# Substitutions in a two-helix minibinder against an HEPN domain-containing protein

The target is a bacterial HEPN domain-containing protein. All structures and effects below are computed, not measured: they come from a structure prediction model, and real binding may differ.

Target: MNRNDLRELSLIRFKEAKVLLQNKNHEGAYYLCGYAIECGLKACIAKMTKRHDFPDKNTVNESYTHDLTKLVKAAGLGLELDKEIKNAPAFKTNWSIVRDWSEASRYKKYTEKEASDLLSAVADKKHGVMKWLKLHW

Starting binder, the first parent sequence: MTEEEQEELYAMYDYQAELMAGAYEEYVEEGEMTEIEAAREYLEGLRKFIANNGSSPGLAAELEKVEARLAELQ

Predicted complex (target, then binder):
Amino acid sequence: MNRNDLRELSLIRFKEAKVLLQNKNHEGAYYLCGYAIECGLKACIAKMTKRHDFPDKNTVNESYTHDLTKLVKAAGLGLELDKEIKNAPAFKTNWSIVRDWSEASRYKKYTEKEASDLLSAVADKKHGVMKWLKLHW
Amino acid sequence: MTEEEQEELYAMYDYQAELMAGAYEEYVEEGEMTEIEAAREYLEGLRKFIANNGSSPGLAAELEKVEARLAELQ
Repeated sequence: MNRNDLRELSLIRFKEAKVLLQNKNHEGAYYLCGYAIECGLKACIAKMTKRHDFPDKNTVNESYTHDLTKLVKAAGLGLELDKEIKNAPAFKTNWSIVRDWSEASRYKKYTEKEASDLLSAVADKKHGVMKWLKLHW
Repeated sequence: MTEEEQEELYAMYDYQAELMAGAYEEYVEEGEMTEIEAAREYLEGLRKFIANNGSSPGLAAELEKVEARLAELQ
């Protein structure tokens, strides 16, 4: 699965999350929404691999995680994330909601509000995490 | 090395190869390289990676796949 596939999958998973939320399937919506962000960050990581530059073990080991904050750092986006947080309080709030997501959410229950808050933090037209990912993927 | 440590190492090798193969696939999809150029460069990189790090079942299978694909394209 390459960078192009990962960008497409991110958008597909987010679209699916929206449908699930509209139908009150809160747990599925929450899980797929965070998974959409993980896919987008993996696309940013894939973007770093260039011809003749077989990725080393340290680079790959940092990206072998479901922790979204670690994935941002593995994608080389740590400074860009810090800049956006500092410059936009609304983005800082949205990221604080998104960063708490983990792959373990598939084993948990969530309220409608928790799922709605996550989707809103991702989809915010001006300061959403998805909009920010699209600038970098 | 323990069996668990070896399995983790081989999983890392698989992911390293996946990222590298994905980069060459992207170059071909974007029209930046031909399939033959991408296969040759990826094969060279994979051979060098194995020489430097050792092989694994996943890397050996990937090598055979790339060699077969290159033979088809030539």

## The Asn2 edge and the Arg51 to Phe54 loop

The first design carries a single substitution, Glu25Tyr, in the binder's helix 1. For the Glu25Tyr variant, we'd expect binding to be much weaker than the parent's. In the parent sequence, Glu25 only grazes the target's Asn2, so there is little direct contact to lose. The model finds no reliable placement for the tyrosine, and the contacts don't explain so large a predicted drop. The parent sequence stays as it is.

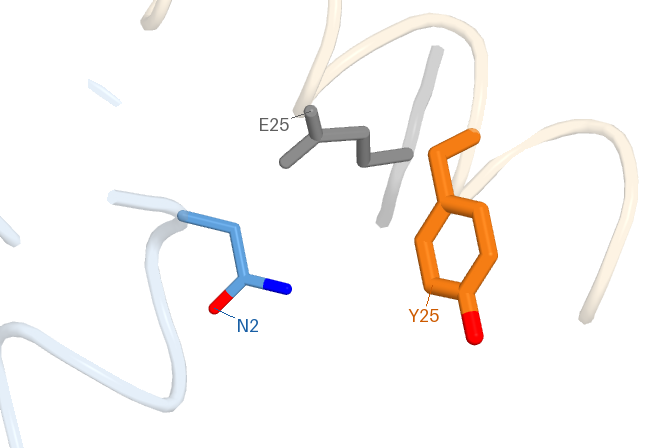
Glu25Tyr in close-up, with the old side chain in gray, the new one in orange and the target's Asn2 in blue. Here and below, any dashes link polar atoms that lie close in one sampled model; the discussion ignores those that don't recur across predictions.

The next design moves to helix 2 with Glu41Asp. Modeling suggests that, upon Glu41Asp, the binder loses affinity for the target. Glu41 forms a salt bridge with the target's Arg51, and it also hydrogen-bonds to and packs against His52. Aspartate keeps the negative charge but is one carbon shorter, so it probably reaches these two residues less well. Its own contacts can't be read, because the predicted pose isn't trustworthy. Glu41 is kept.

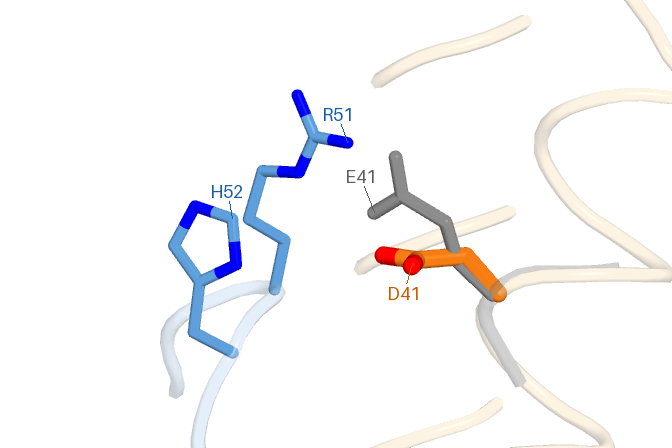
Glu41Asp in close-up, with the target's Arg51 and His52.

The third design combines Met20Phe + Glu29Leu + Phe49Met. Following these three substitutions, this binder is predicted to bind the target far more weakly. In the parent sequence, Met20 on helix 1 lies against the target's Thr49, Arg51, Asp53, Phe54 and Pro55. Glu29, further along that helix, hydrogen-bonds to Asn2 and Asn4, while Phe49 on helix 2 packs against Phe54. One plausible contributor is Glu29Leu, since leucine cannot make those hydrogen bonds, but the three changes arrive together and the model settles on no dependable pose. None can be singled out, and all three are dropped.

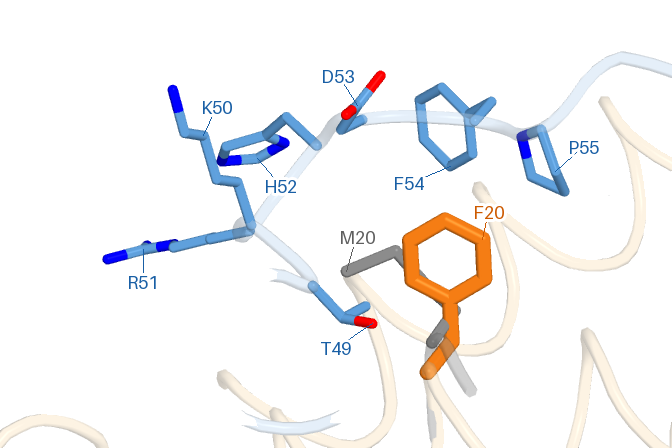
Met20Phe in close-up, with target residues including Arg51, Phe54 and Pro55.

## The Asn61 and Met1 sides of helix 1

Near the start of helix 1, the next design makes the substitution Glu8Arg. For the Glu8Arg variant, we'd expect binding to be stronger than the parent's. Glu8 has no lasting contact with the target, whereas Arg8 hydrogen-bonds to the target's Asn61. The likely reason is reach: arginine is longer, and its polar end suits a polar asparagine. Elsewhere, the binder's Glu25 picks up a hydrogen bond to Asn2. Glu8Arg is carried forward, and this design is now the parent sequence.

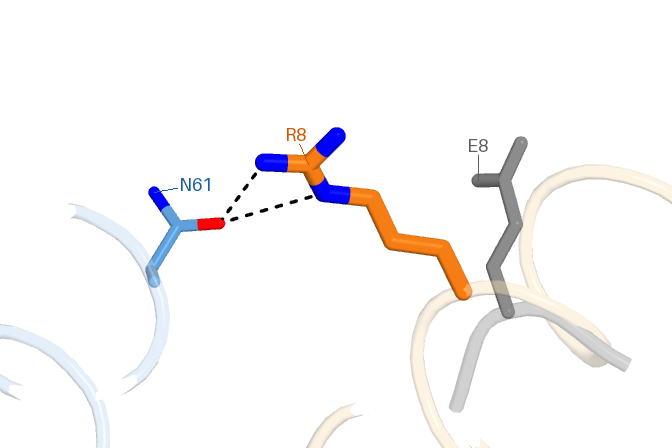
Glu8Arg in close-up, with the target's Asn61.

Midway along helix 1, the next design has Glu18Ile. Modeling suggests that, upon Glu18Ile, the binder loses much of its affinity for the target. Glu18 makes only slight contact with the target's Met1, and the isoleucine has no placement worth reading. On paper, a greasy side chain could suit a methionine, so the contacts don't account for this result. Glu18 stays.

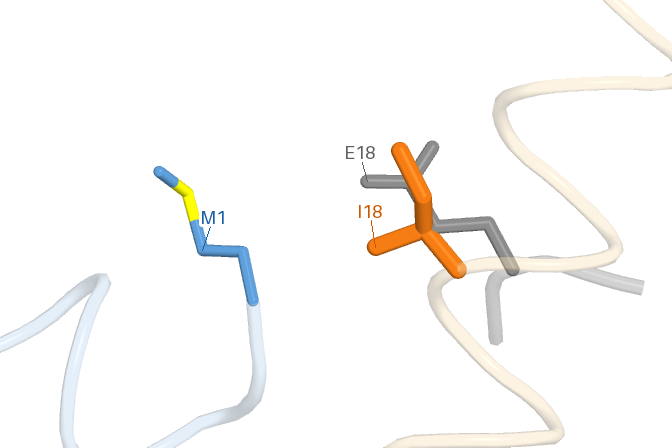
Glu18Ile in close-up, with the target's Met1.

## The Arg51 loop and the Asn2 edge again

Tyr27Trp comes next, toward the far end of helix 1. Following Tyr27Trp, this binder is predicted to bind the target about as strongly as before. Tyr27 packs on the target's Arg51 and hydrogen-bonds to its backbone. Trp27 gives up that hydrogen bond but lies across both Lys50 and Arg51. Some neighboring packing goes too: the binder's Gln16 leaves Pro55, and Met20 and Tyr24 leave Arg51. A reasonable inference is that the wider aromatic surface offsets these losses. With no predicted gain, the substitution isn't carried forward.

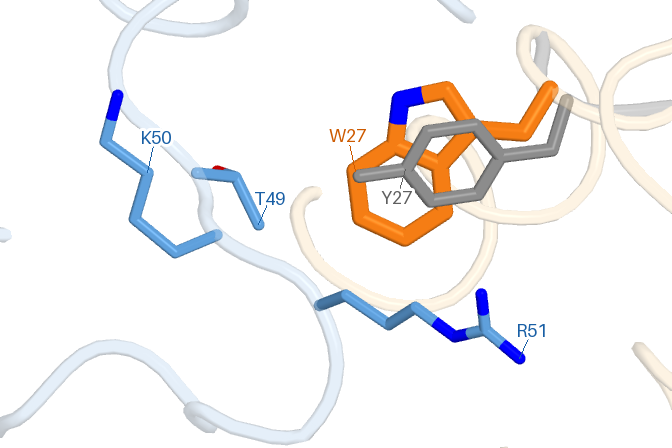
Tyr27Trp in close-up, with the target's Thr49, Lys50 and Arg51.

The next design returns to position 25, this time with Glu25Gln. For the Glu25Gln variant, we'd expect binding to be much weaker than the parent's. Glu25 now hydrogen-bonds to the target's Asn2, but it also sits near Asp5, which carries the same negative charge. Glutamine is almost the same size and removes that repulsion, so simple charge reasoning would point the other way. The pose is too uncertain to show what glutamine does instead, and the result remains unexplained. Glu25 is kept for now.

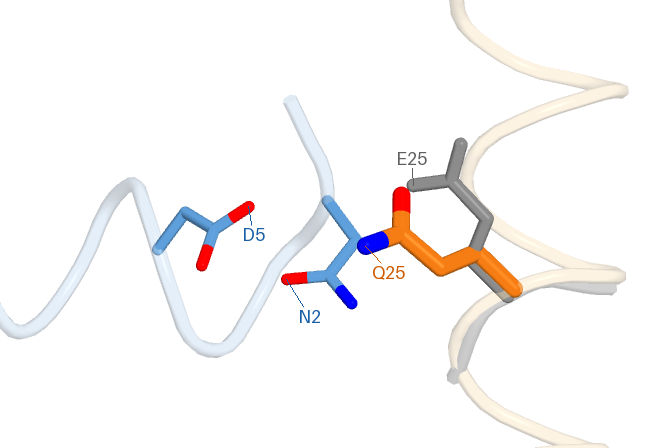
Glu25Gln in close-up, with the target's Asn2 and Asp5.

## Contacts with Val60, Asn4 and His52

Three substitutions are made together here: Tyr15Arg + Glu30Ala on helix 1 and Gly45Ala on helix 2. Modeling suggests that, upon this triple change, the binder loses much of its affinity for the target. Tyr15 packs on the target's Val60 and Ser63, while Glu30 and Gly45 make only light contact with Asn4 and Phe54, respectively. A charged arginine is a poor match for the greasy Val60, which may contribute. Still, the set doesn't separate the three effects, and no new contact can be trusted. The parent sequence is unchanged.

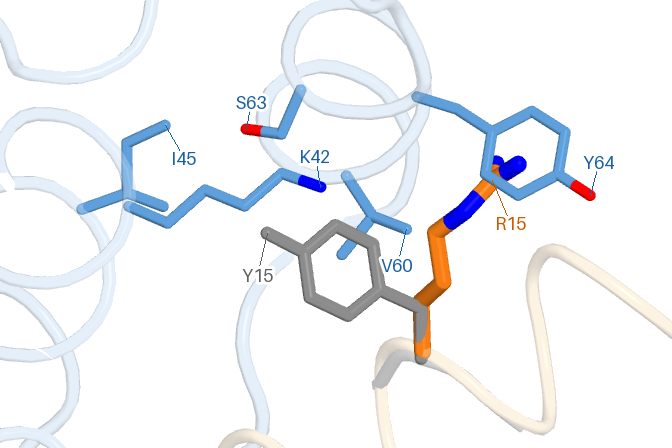
Tyr15Arg in close-up, with the variant laid onto the earlier design's pose and target residues including Val60, Ser63 and Tyr64.

Position 30 then gets a substitution of its own, Glu30Leu. Following Glu30Leu, this binder is predicted to bind the target far more weakly. Glu30 lies near the end of helix 1 and just touches the target's Asn4. Leucine swaps a charged side chain for a greasy one beside a polar residue, which is a mismatch, though such a light contact hardly explains the size of the effect. The model gives no firm pose for Leu30, and Glu30 remains.

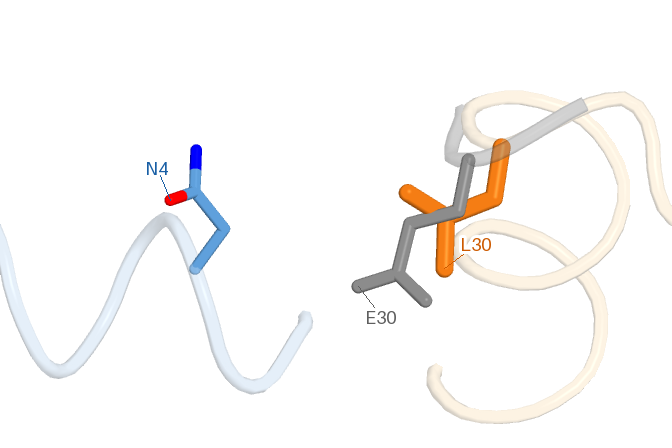
Glu30Leu in close-up, with the target's Asn4.

Tyr24Glu is next, on the stretch of helix 1 that faces the Arg51 loop. For the Tyr24Glu variant, we'd expect binding to be much weaker than the parent's. Tyr24 packs its ring on the target's Arg51 and hydrogen-bonds to the backbone of His52. Glutamate could in principle attract Arg51 by charge, but it has no aromatic ring to lay against it, and that loss probably matters. Where Glu24 ends up is unclear from the model. Tyr24 is retained.

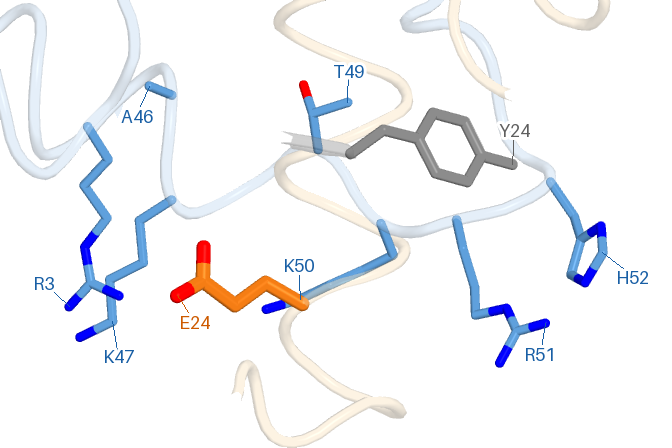
Tyr24Glu in close-up, with the variant laid onto the earlier design's pose and target residues including Arg51 and His52.

## Phe54, Ala46 and His52

On helix 2, the next design carries Tyr42Trp. Modeling suggests that, upon Tyr42Trp, the binder loses affinity for the target. Both the old tyrosine and the new tryptophan pack on the target's Phe54, so the direct contact survives. The losses are on helix 1, where the binder's Met20 no longer packs on Arg51 and Tyr24 no longer hydrogen-bonds to the backbone of His52. Perhaps the bulkier tryptophan disturbs how the binder sits. Tyr42 is kept.

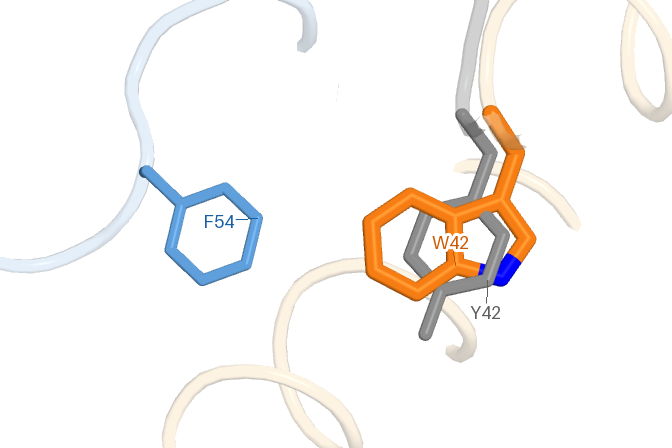
Tyr42Trp in close-up, with the target's Phe54.

Another triple follows, all on helix 1: Leu19Phe + Glu26Gln + Glu29Pro. Following these substitutions, this binder is predicted to bind the target far more weakly. Leu19 packs on the target's Ala46 and Pro55. Glu26 packs on Arg3 and forms a salt bridge with it, and Glu29 hydrogen-bonds to Asn2 and Asn4 while lying close to the like-charged Asp5. Proline generally fits badly inside a helix, so Glu29Pro is one suspect, but nothing here isolates it. No reliable pose emerges, and none of the three is carried forward.

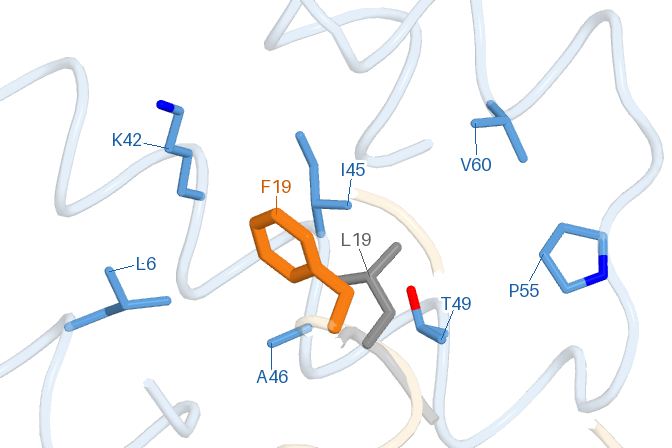
Leu19Phe in close-up, with target residues including Ala46, Thr49 and Pro55.

Position 24 comes up again with Tyr24Ala. For the Tyr24Ala variant, we'd expect binding to be much weaker than the parent's. Alanine can neither stack a ring on the target's Arg51 nor use its side chain to hydrogen-bond to the backbone of His52. Like glutamate before it, alanine lacks the aromatic ring, so both results are consistent with a need for one here. The pose is again unreliable, and Tyr24 stays.

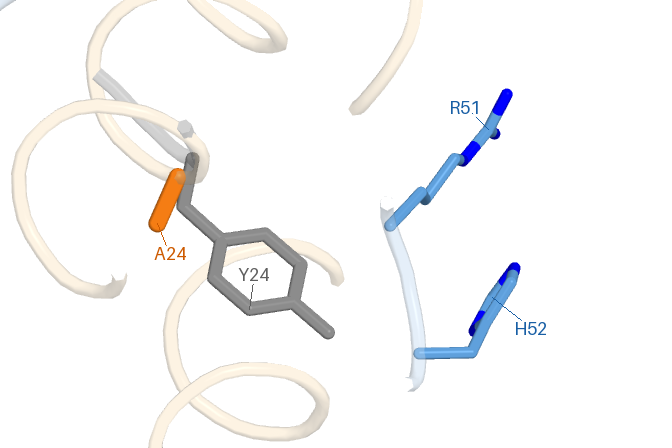
Tyr24Ala in close-up, with the target's Arg51 and His52.

## From Phe54 across to Tyr64

The next design joins three substitutions on helix 1: Gln16Met + Glu25Gln + Tyr27Trp. Modeling suggests that, upon this combination, the binder gains a great deal of affinity for the target. Gln16 packs on the target's Phe54, Pro55 and Val60 and hydrogen-bonds to the backbone of Pro55. Met16 keeps all the packing and drops the hydrogen bond, a trade that plausibly suits such a greasy patch. Gln25 just brushes Asn2, and Trp27 covers Thr49, Lys50 and Arg51.

Other contacts shift toward the target's Tyr64: the binder's Arg8 hydrogen-bonds to its backbone, and Met12 and Tyr15 pack on it. In exchange, Tyr15 leaves Val60, Leu19 leaves Pro55 and Met20 leaves Arg51. Earlier, Tyr27Trp alone is predicted to be neutral and Glu25Gln alone harmful, while Gln16Met is never tested by itself. The credit therefore belongs to the set. All three are carried forward into the new parent sequence.

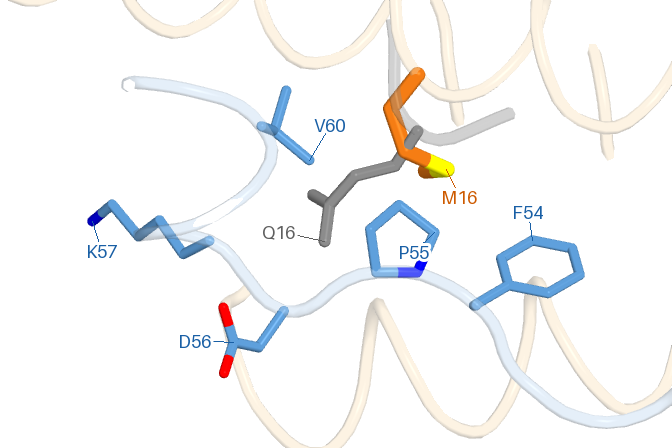
Gln16Met in close-up, with target residues including Phe54, Pro55 and Val60.

One turn of helix 1 before position 16, the next design has Ala11Gly. Following Ala11Gly, this binder is predicted to bind the target more strongly. Ala11 packs on the target's Tyr64, and Gly11, having no side chain, hardly meets it. In return, the neighboring Met12 gains packing on Lys57. The smaller residue may let its neighbors sit better, but the contacts support that only loosely. Ala11Gly is kept, and the parent sequence is updated.

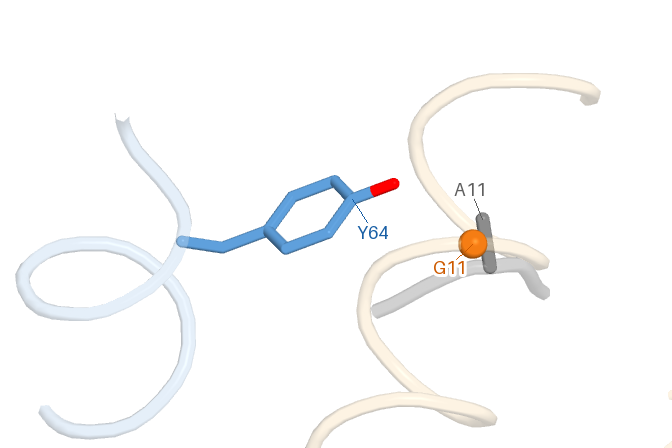
Ala11Gly in close-up, with the target's Tyr64.

Position 8 is revisited with Arg8Asn. For the Arg8Asn variant, we'd expect binding to be weaker than the parent's. Arg8 hydrogen-bonds to the target's Asn61 and to the backbone of Tyr64, and also packs on Tyr64. Asn8 loses both hydrogen bonds and keeps only a glancing touch on Tyr64. It is polar but much shorter, so lack of reach is the likely problem. Arg8 stays.

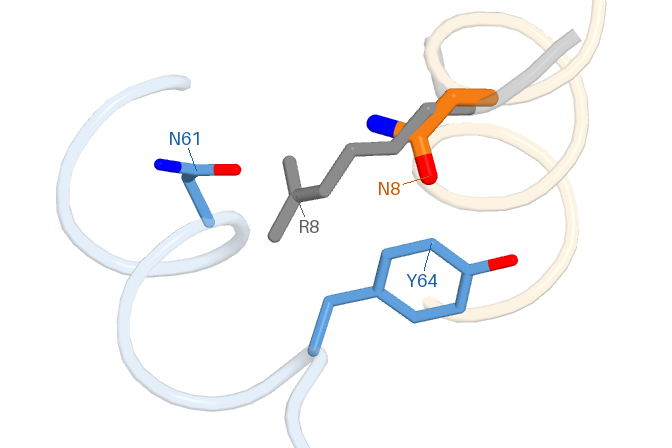
Arg8Asn in close-up, with the target's Asn61 and Tyr64.

The same position then takes Arg8His. Modeling suggests that, upon Arg8His, the binder retains its affinity for the target. His8 still hydrogen-bonds to Asn61 and packs on Tyr64, though the hydrogen bond to the Tyr64 backbone is gone, as is one between the binder's Glu26 and the target's Asn4. Histidine is longer than asparagine, which may be why it holds on to the main contacts. As there is no predicted improvement, Arg8 remains.

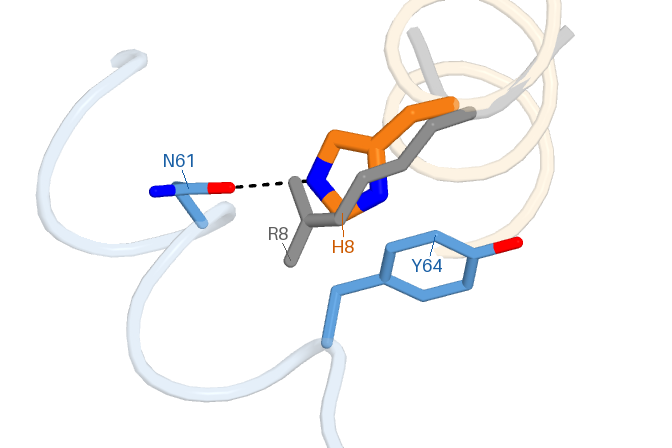
Arg8His in close-up, with the target's Asn61 and Tyr64.

## Around Ala46, Thr49 and Phe54

Leu19Ala trims a side chain in the middle of helix 1. Following Leu19Ala, this binder is predicted to bind the target more weakly. Leu19 packs on the target's Ala46 and Thr49, and Ala19 has no lasting contact with either. The binder's Glu18 gains a hydrogen bond to the backbone of Met1, but that apparently doesn't make up for the greasy surface lost. Leu19 is kept.

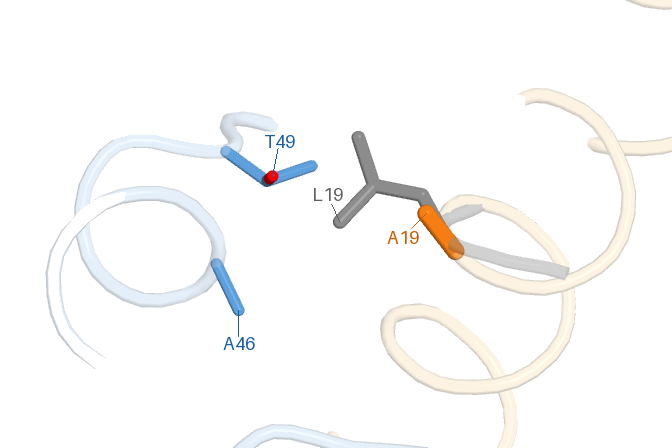
Leu19Ala in close-up, with the target's Ala46 and Thr49.

On helix 2, Phe49Met now appears without companions. For the Phe49Met variant, we'd expect binding to be much weaker than the parent's. Phe49 makes only light contact with the target's Phe54, Pro55, Asp56, Lys57 and Val60. Methionine is also greasy but not aromatic, so the ring may matter here, although these light contacts don't explain so large a drop. The model offers no dependable pose for Met49, and Phe49 stays.

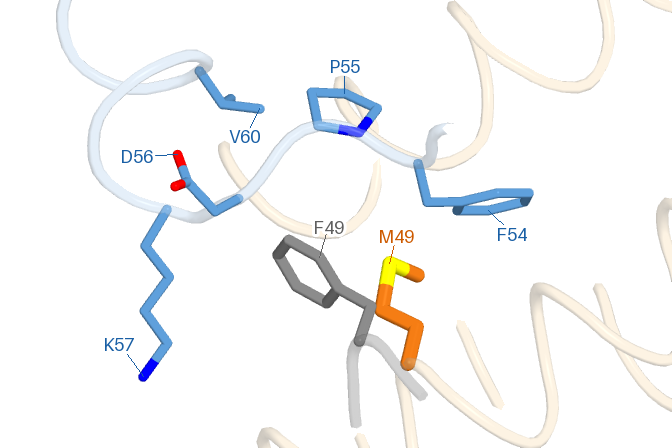
Phe49Met in close-up, with target residues including Phe54, Pro55 and Val60.

The best design overall is therefore the one that Ala11Gly completes. It carries Glu8Arg + Ala11Gly + Gln16Met + Glu25Gln + Tyr27Trp, and its predicted binding is far stronger than the starting binder's, with a confidently modeled interface.

Best design: MTEEEQERLYGMYDYMAELMAGAYQEWVEEGEMTEIEAAREYLEGLRKFIANNGSSPGLAAELEKVEARLAELQ

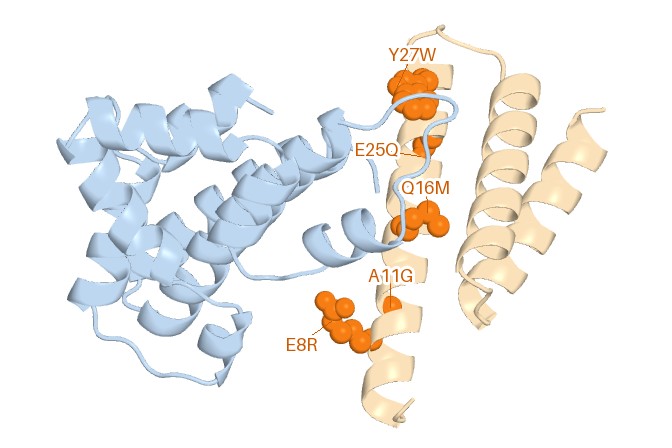
The whole final complex, with the target in pale blue, the binder in pale orange and the side chains that differ from the start as orange spheres.

## What this target wants from a binder

The predictions favor a helix 1 that lays greasy and aromatic side chains along the target, with polar ones placed where they can reach a partner. In the final model, Met12, Met16, Leu19 and Met20 cover a surface running from the target's Ala46 and Thr49 through Phe54 and Pro55 to Val60 and Tyr64. Leucine at 19 is favored over alanine. Methionine at 16 looks suitable, but its support comes only from a combination.

Position 8 favors a side chain long enough to hydrogen-bond to Asn61: arginine or histidine rather than asparagine. Around the Arg51 loop, position 24 favors tyrosine, with both glutamate and alanine predicted to be much worse. Position 27 accepts tyrosine or tryptophan. On helix 2, position 41 favors glutamate over the shorter aspartate for reaching Arg51 and His52, position 42 favors tyrosine over tryptophan, and position 49 favors phenylalanine over methionine.

Some lessons are less certain. Glycine is favored over alanine at 11, without a clear reason. Glutamine at 25 is predicted to hurt alone yet belongs to the strongest combination, so its effect depends on its surroundings. Tyrosine there is predicted to do badly.

The predictions also advise against putting greasy side chains at 18 and 30, even though the glutamates there hardly touch the target. Changes at 15, 20, 26, 29 and 45 are tried only within groups that fare much worse, so leaving those positions alone is the cautious choice, not a proven rule.